# Editing an antibody Fv against an ArsR family regulator

The target is an ArsR family transcriptional regulator from Bacteroidota: MELLEVIKSLSNETRLNILKWLKDPYAHFPKEELSEEALELGVCVSDIAKKAGMSVPTVSDYLKTMAVANILIATRRGQWTYYKRNEQLLQELAMHIKNVL

Our starting Fv has heavy (H:) and light (L:) chains, each numbered sequentially: VH: EVQLVQSGAEVKKPGSSVKVSCKASGGTFRKSVISWVRQAPGQGLEWMGGYFIPRKKKNYAQKFQGRVTITADESTSTAYMELSSLRSEDTAVYYCARDDGIRIIYGGTPDDPSIYWGQGTLVTVSS VL: DIQMTQSPSSLSASVGDRVTITCRASQSDDDDLNWYQQKPGKAPKLLIYDASSLQSGVPSRFSGSGSGTDFTLTISSLQPEDFATYYCQQNIYDEETFGQGTKLEIK

Every structure and change in binding here is a computational prediction, unconfirmed by measurement.

## H:I102Y

We begin with the starting Fv as our template, the best design so far. Tyrosine replaces H:Ile102, which rests against Arg77 (target residues carry no prefix). The edit may render the binder less potent, according to the prediction, so we keep isoleucine. The ring reaches Thr75 as well as Arg77, and the contacts alone don't explain the loss.

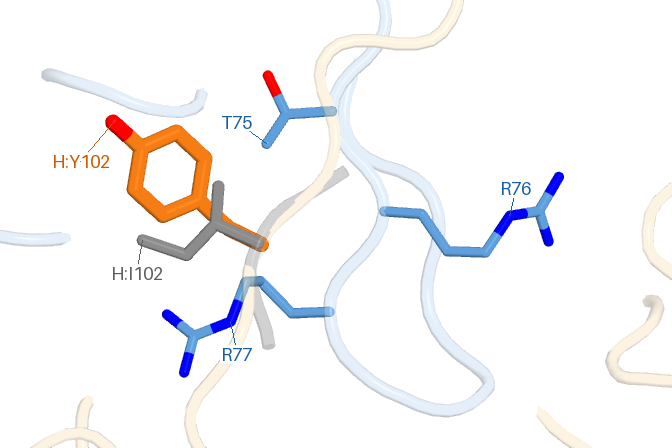
H:I102Y beside Thr75, Arg76 and Arg77, with the old side chain gray, the new one orange and target residues blue. Here and below, any dashes link polar atoms that lie close in one sampled model; the text follows the consensus of the predictions, so the two can differ.

## L:Y93H

L:Tyr93, which lies against Val56 and Pro57, becomes histidine. Compared with the template, predicted binding comes out about equivalent, and tyrosine stays. Histidine keeps those contacts and hydrogen bonds to Ser60, suggesting that either ring can cover this helical patch.

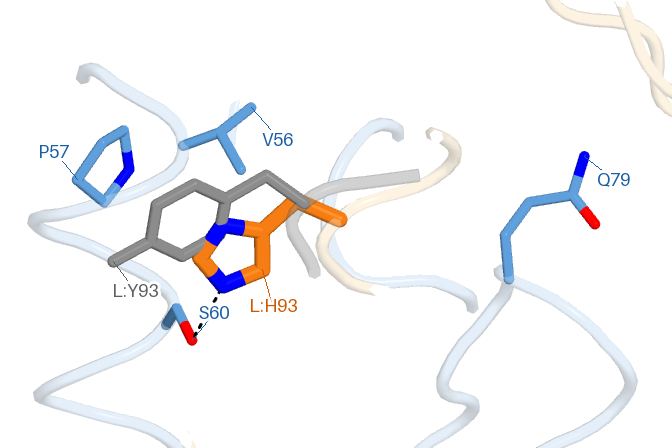
L:Y93H with Val56, Pro57, Ser60 and Gln79.

## H:Y106I/L:D94G

Now we pair two edits. H:Tyr106 leans on Lys64, Ala67 and Val68, while L:Asp94 touches Trp80 and hydrogen bonds to Ser46 and the Gln79 backbone. Following H:Y106I/L:D94G, the complex is predicted to be less stable, and we take neither edit.

Isoleucine gains a backbone bond to Ala74 but leaves Lys64 and Val68, and glycine hardly engages the target. Either loss could be responsible.

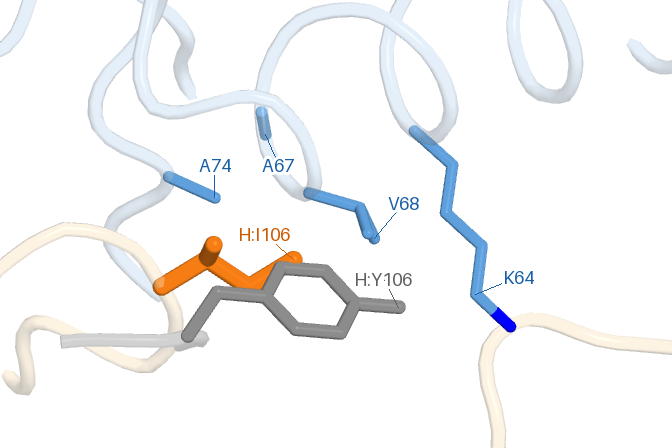
H:Y106I with Lys64, Ala67, Val68 and Ala74.

## H:N59D/L:Y93P

H:Asn59 only grazes Trp80, and L:Tyr93, you recall, covers Val56 and Pro57. If we make them aspartate and proline, binding is likely to be far poorer, so the template stands. No reliable bound structure emerges. Proline might distort the light chain's third loop, but we can't separate its effect from that of the new charge.

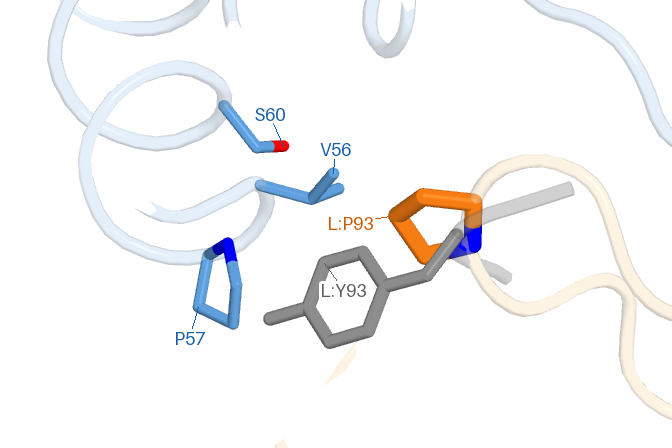
L:Y93P with Val56, Pro57 and Ser60.

## L:E96R

Here we reverse the charge of L:Glu96, which just brushes Gln79. The variant's modelled grip neither tightens nor loosens appreciably, and glutamate stays. Arginine lies along Gln79 and bonds to the Gly78 backbone, but L:Asp94 loses its hydrogen bonds to Ser46 and Gln79. Gains and losses may simply cancel.

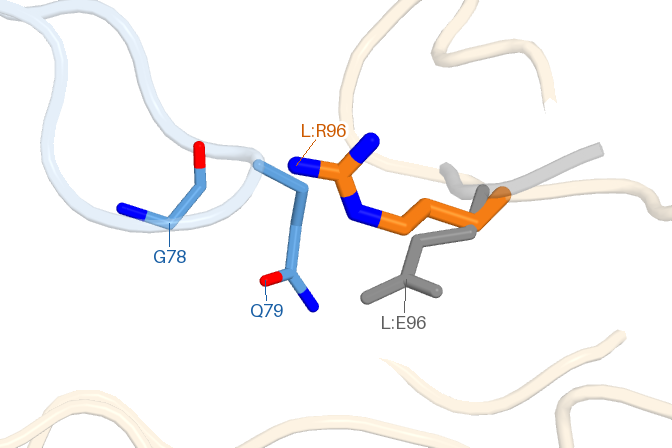
L:E96R with Gly78 and Gln79.

## L:D32S

L:Asp32 sits against Arg76 and forms a salt bridge with it. Binding-wise, the serine variant is predicted to be impaired, so we keep aspartate. Serine, short and neutral, scarcely reaches Arg76. The likely lesson is that this arginine favors a negative partner here, even with other aspartates nearby.

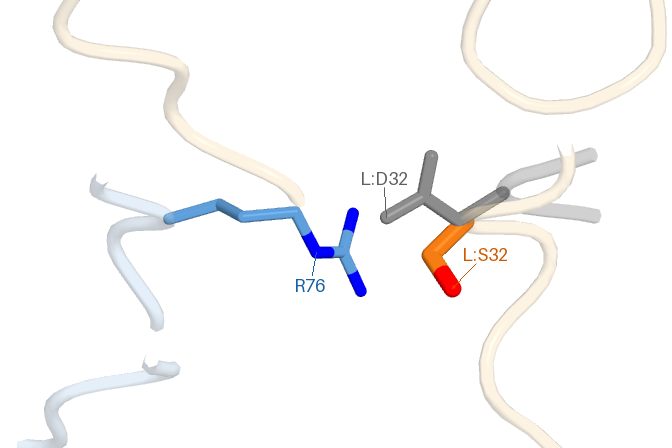
L:D32S with Arg76.

## H:P54L

H:Pro54 makes only glancing contact with Ser35 and Glu37. Changing it to leucine may render the binder more potent, the prediction says, and this design becomes the template. Leucine settles against Glu37 and Ala38. It probably supplies packing that proline cannot, enough to outweigh a lost contact between H:Tyr106 and Lys64.

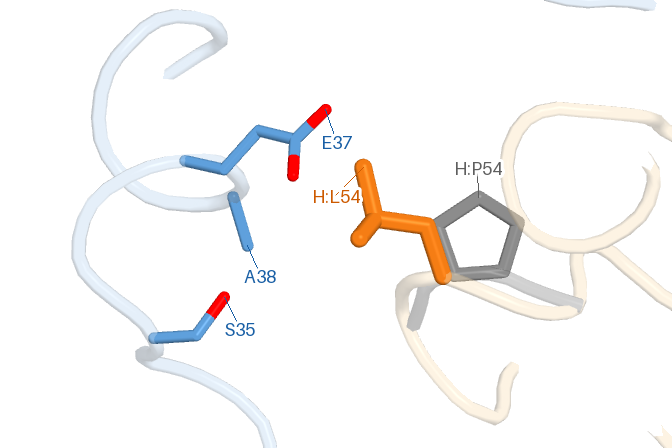
H:P54L with Ser35, Glu37 and Ala38.

## H:R103Q

H:Arg103 pairs backbone to backbone with Arg76 and touches it, bringing like charges close. We substitute neutral glutamine. Against the template, computed binding comes out worse, so arginine stays.

Glutamine meets Ile73 instead, and the backbone bonds to Arg76 and Ala74 pass to H:Ile102 and H:Ile104. The loop appears to slip along the target strand, which may cost more than removing the repulsion gains.

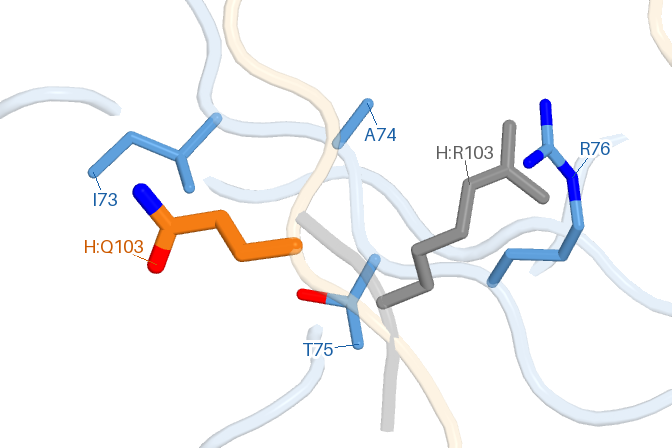
H:R103Q with Ile73, Ala74, Thr75 and Arg76.

## H:S32D

H:Ser32, at the fringe of Arg77, becomes aspartate. Following this edit, the modelled complex is less stable, and we leave it behind. Aspartate remains at the fringe and forms no salt bridge. Some backbone bonds rearrange elsewhere, but the contacts offer no clear cause.

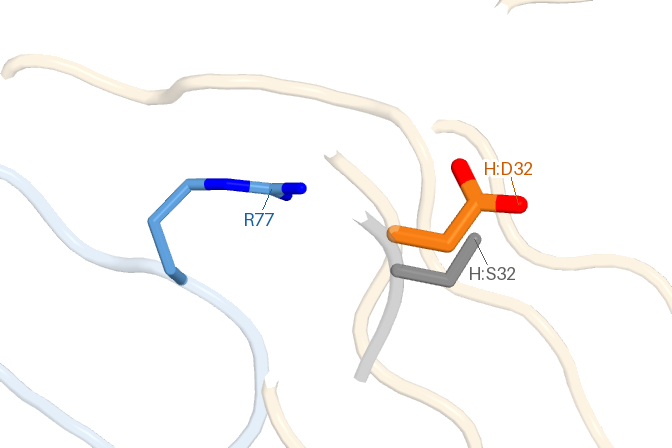
H:S32D with Arg77.

## H:D100W/L:D94N

H:Asp100 has no lasting contact with the target, whereas L:Asp94 engages Ser46, Gln79 and Trp80. If they become tryptophan and asparagine, binding is expected to be far poorer. We keep neither.

The new tryptophan merely skims Arg77, and asparagine retains Trp80 without the hydrogen bonds. Removing negative charges near an arginine-bearing strand might hurt, though we can't assign the loss to one edit.

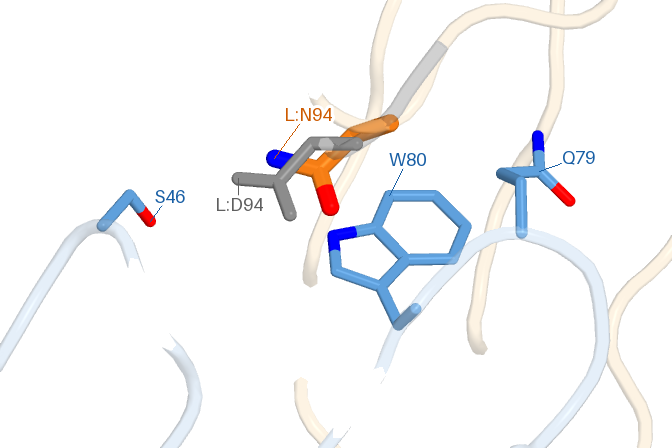
L:D94N with Ser46, Gln79 and Trp80.

## H:R55F

H:Arg55 rests on Ala38 and Tyr82 and hydrogen bonds to the backbone of Glu33, Ala38 and Gly42. With phenylalanine there, the predicted grip loosens, and the template is unchanged. The ring contacts Ala38, Leu41 and Tyr82 without those bonds. One reading is that a rigid, bulky aromatic fits this spot poorly.

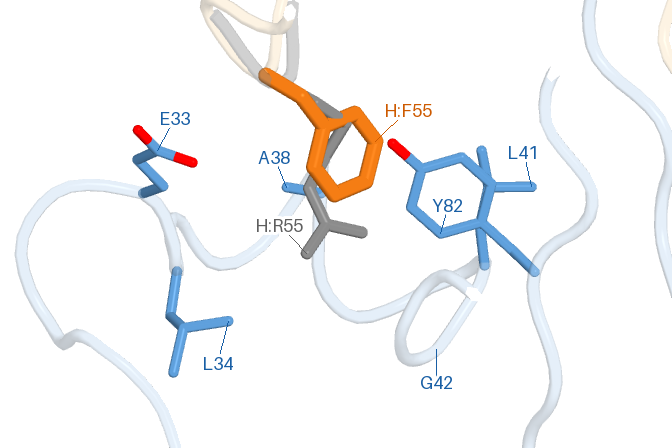
H:R55F with Glu33, Ala38, Leu41, Gly42 and Tyr82.

## H:I105L

H:Ile105 touches Ala74 and Arg76 and shares a backbone bond with Ala74. We swap it for its isomer, leucine. In predicted binding, the variant is improved, so H:I105L joins H:P54L in the template.

Leucine keeps the same partners, while H:Ile104 gains Thr75 and H:Tyr106 regains Lys64. Moving the side chain's branch away from the backbone may let the loop sit more comfortably.

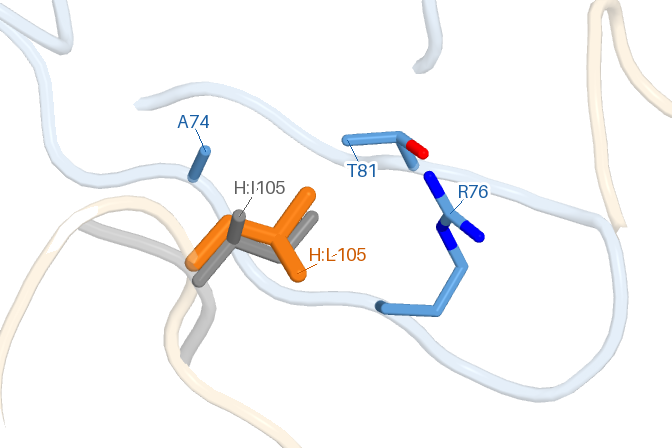
H:I105L with Ala74, Arg76 and Thr81.

## H:D99Y/L:D94H

In this template, H:Asp99 lies against Gly78, and L:Asp94 bonds to Ser46 and touches Trp80. Tyrosine and histidine in their places are predicted to render the binder less potent, so both aspartates stay.

Tyrosine still meets Gly78, and histidine adds Val45 and a backbone bond to Gln79, but H:Gly101 loses its bond to Arg77. That disturbance, or the lost negative charge, could be the cost; neither edit is tested alone.

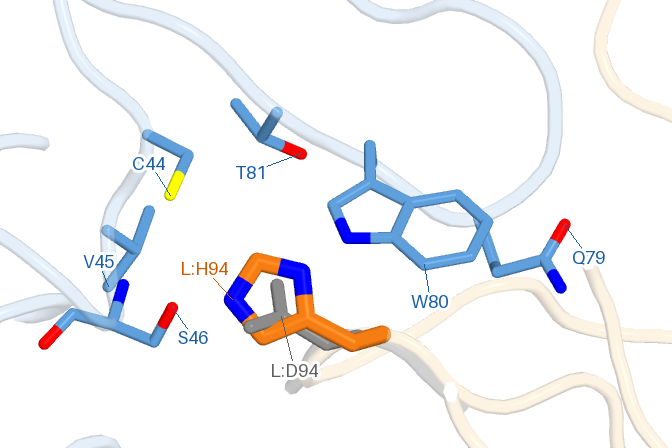
L:D94H with Val45, Ser46, Gln79 and Trp80.

## H:V33W/H:N59I

H:Val33 nestles among Arg77, Gly78 and Trp80, and H:Asn59 sits at the edge of Trp80. They become tryptophan and isoleucine. Set against the template, predicted binding is far worse, and we discard the pair. The binder can't be placed on the target with confidence. Tryptophan plausibly overfills valine's space, although H:N59I may contribute.

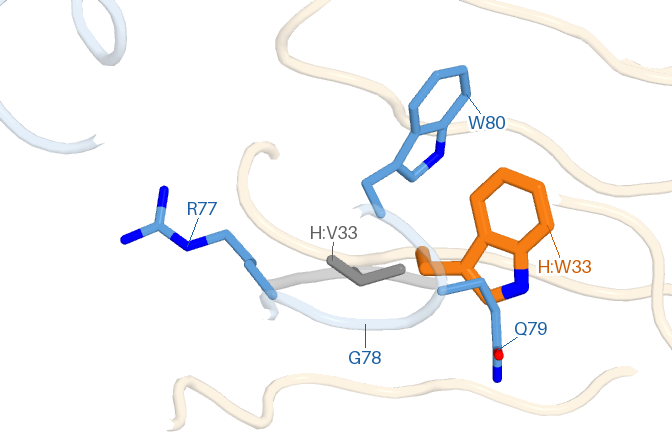
H:V33W with Arg77, Gly78, Gln79 and Trp80.

## H:R55W/L:N91T

H:Arg55 now contacts Leu34, Ala38, Leu41 and Tyr82, bonding to the backbone of Ala38 and Gly42. L:Asn91 touches Gln79 and bonds through its backbone to Arg76. Following H:R55W/L:N91T, the complex is computed to be less stable, so the template holds.

Tryptophan preserves arginine's hydrogen bonds, but threonine lacks the bond to Arg76, and L:Asp30 loses its salt bridge there. Aromatic bulk or a disturbed Arg76 site could account for the result.

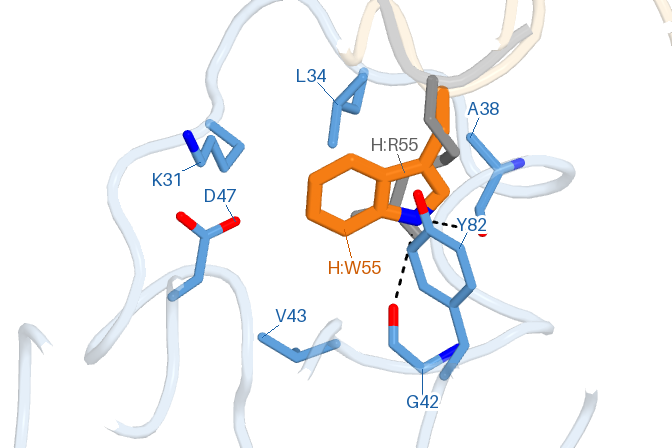
H:R55W with target residues Lys31, Leu34, Ala38, Gly42 and Tyr82.

## H:R55A/L:I92L

H:Arg55, with those same contacts, becomes alanine, and L:Ile92, which has no steady target partner, becomes leucine. If both edits are made, binding is expected to be better, and we carry them forward.

Both new residues touch the target only lightly. Nearby, however, H:Leu54 gains a backbone bond to Ser35 and regains Glu37, and H:Lys57 bonds to the Glu33 backbone. A small residue may let this loop settle, offsetting salt bridges lost elsewhere, but the credit belongs to the pair.

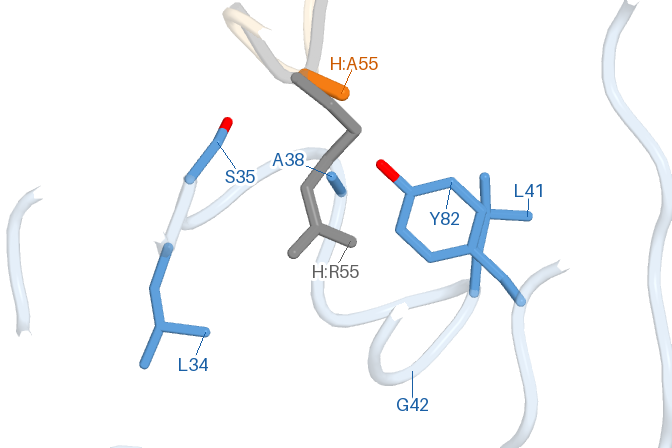
H:R55A with Leu34, Ser35, Ala38, Leu41, Gly42 and Tyr82.

## H:P54L/H:R55A/H:I105L/L:I92L

Our best design overall, predicted to bind far better than the start, is: VH: EVQLVQSGAEVKKPGSSVKVSCKASGGTFRKSVISWVRQAPGQGLEWMGGYFILAKKKNYAQKFQGRVTITADESTSTAYMELSSLRSEDTAVYYCARDDGIRILYGGTPDDPSIYWGQGTLVTVSS VL: DIQMTQSPSSLSASVGDRVTITCRASQSDDDDLNWYQQKPGKAPKLLIYDASSLQSGVPSRFSGSGSGTDFTLTISSLQPEDFATYYCQQNLYDEETFGQGTKLEIK

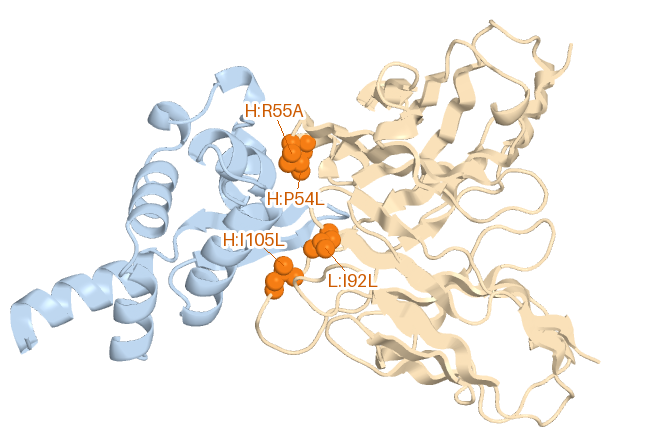
The whole final complex, with the target pale blue, the binder pale orange and side chains that differ from the start as orange spheres.

So what does this target want? The predictions favor a binder built around the stretch from Ile73 to Tyr82. H:Arg103 and H:Leu105 pair with its backbone, with arginine preferred to glutamine and leucine to isoleucine. H:Ile102 suits Arg77 better than tyrosine does, and Arg76 favors an acidic partner at L:Asp32. Compact H:Val33 and aromatic H:Phe52 cover Arg77 and Trp80, while L:Asp94 bonds to Ser46 and Gln79, though no design isolates their roles.

On the surrounding helices, the models keep rings at H:Tyr106 and L:Tyr93, where histidine also serves for the latter. Near Glu37 and Ala38 they favor hydrophobic H:Leu54, followed by small H:Ala55, at least alongside L:Leu92.

They argue against aromatic bulk at H:55 and aspartate at H:32. Less directly, because the edits come in pairs, they warn against tryptophan at H:33, proline at L:93, and replacing H:Asn59 or L:Asp94. Above all, they favor side chains that let the loops sit well against the target, and added contacts alone are no guarantee of that.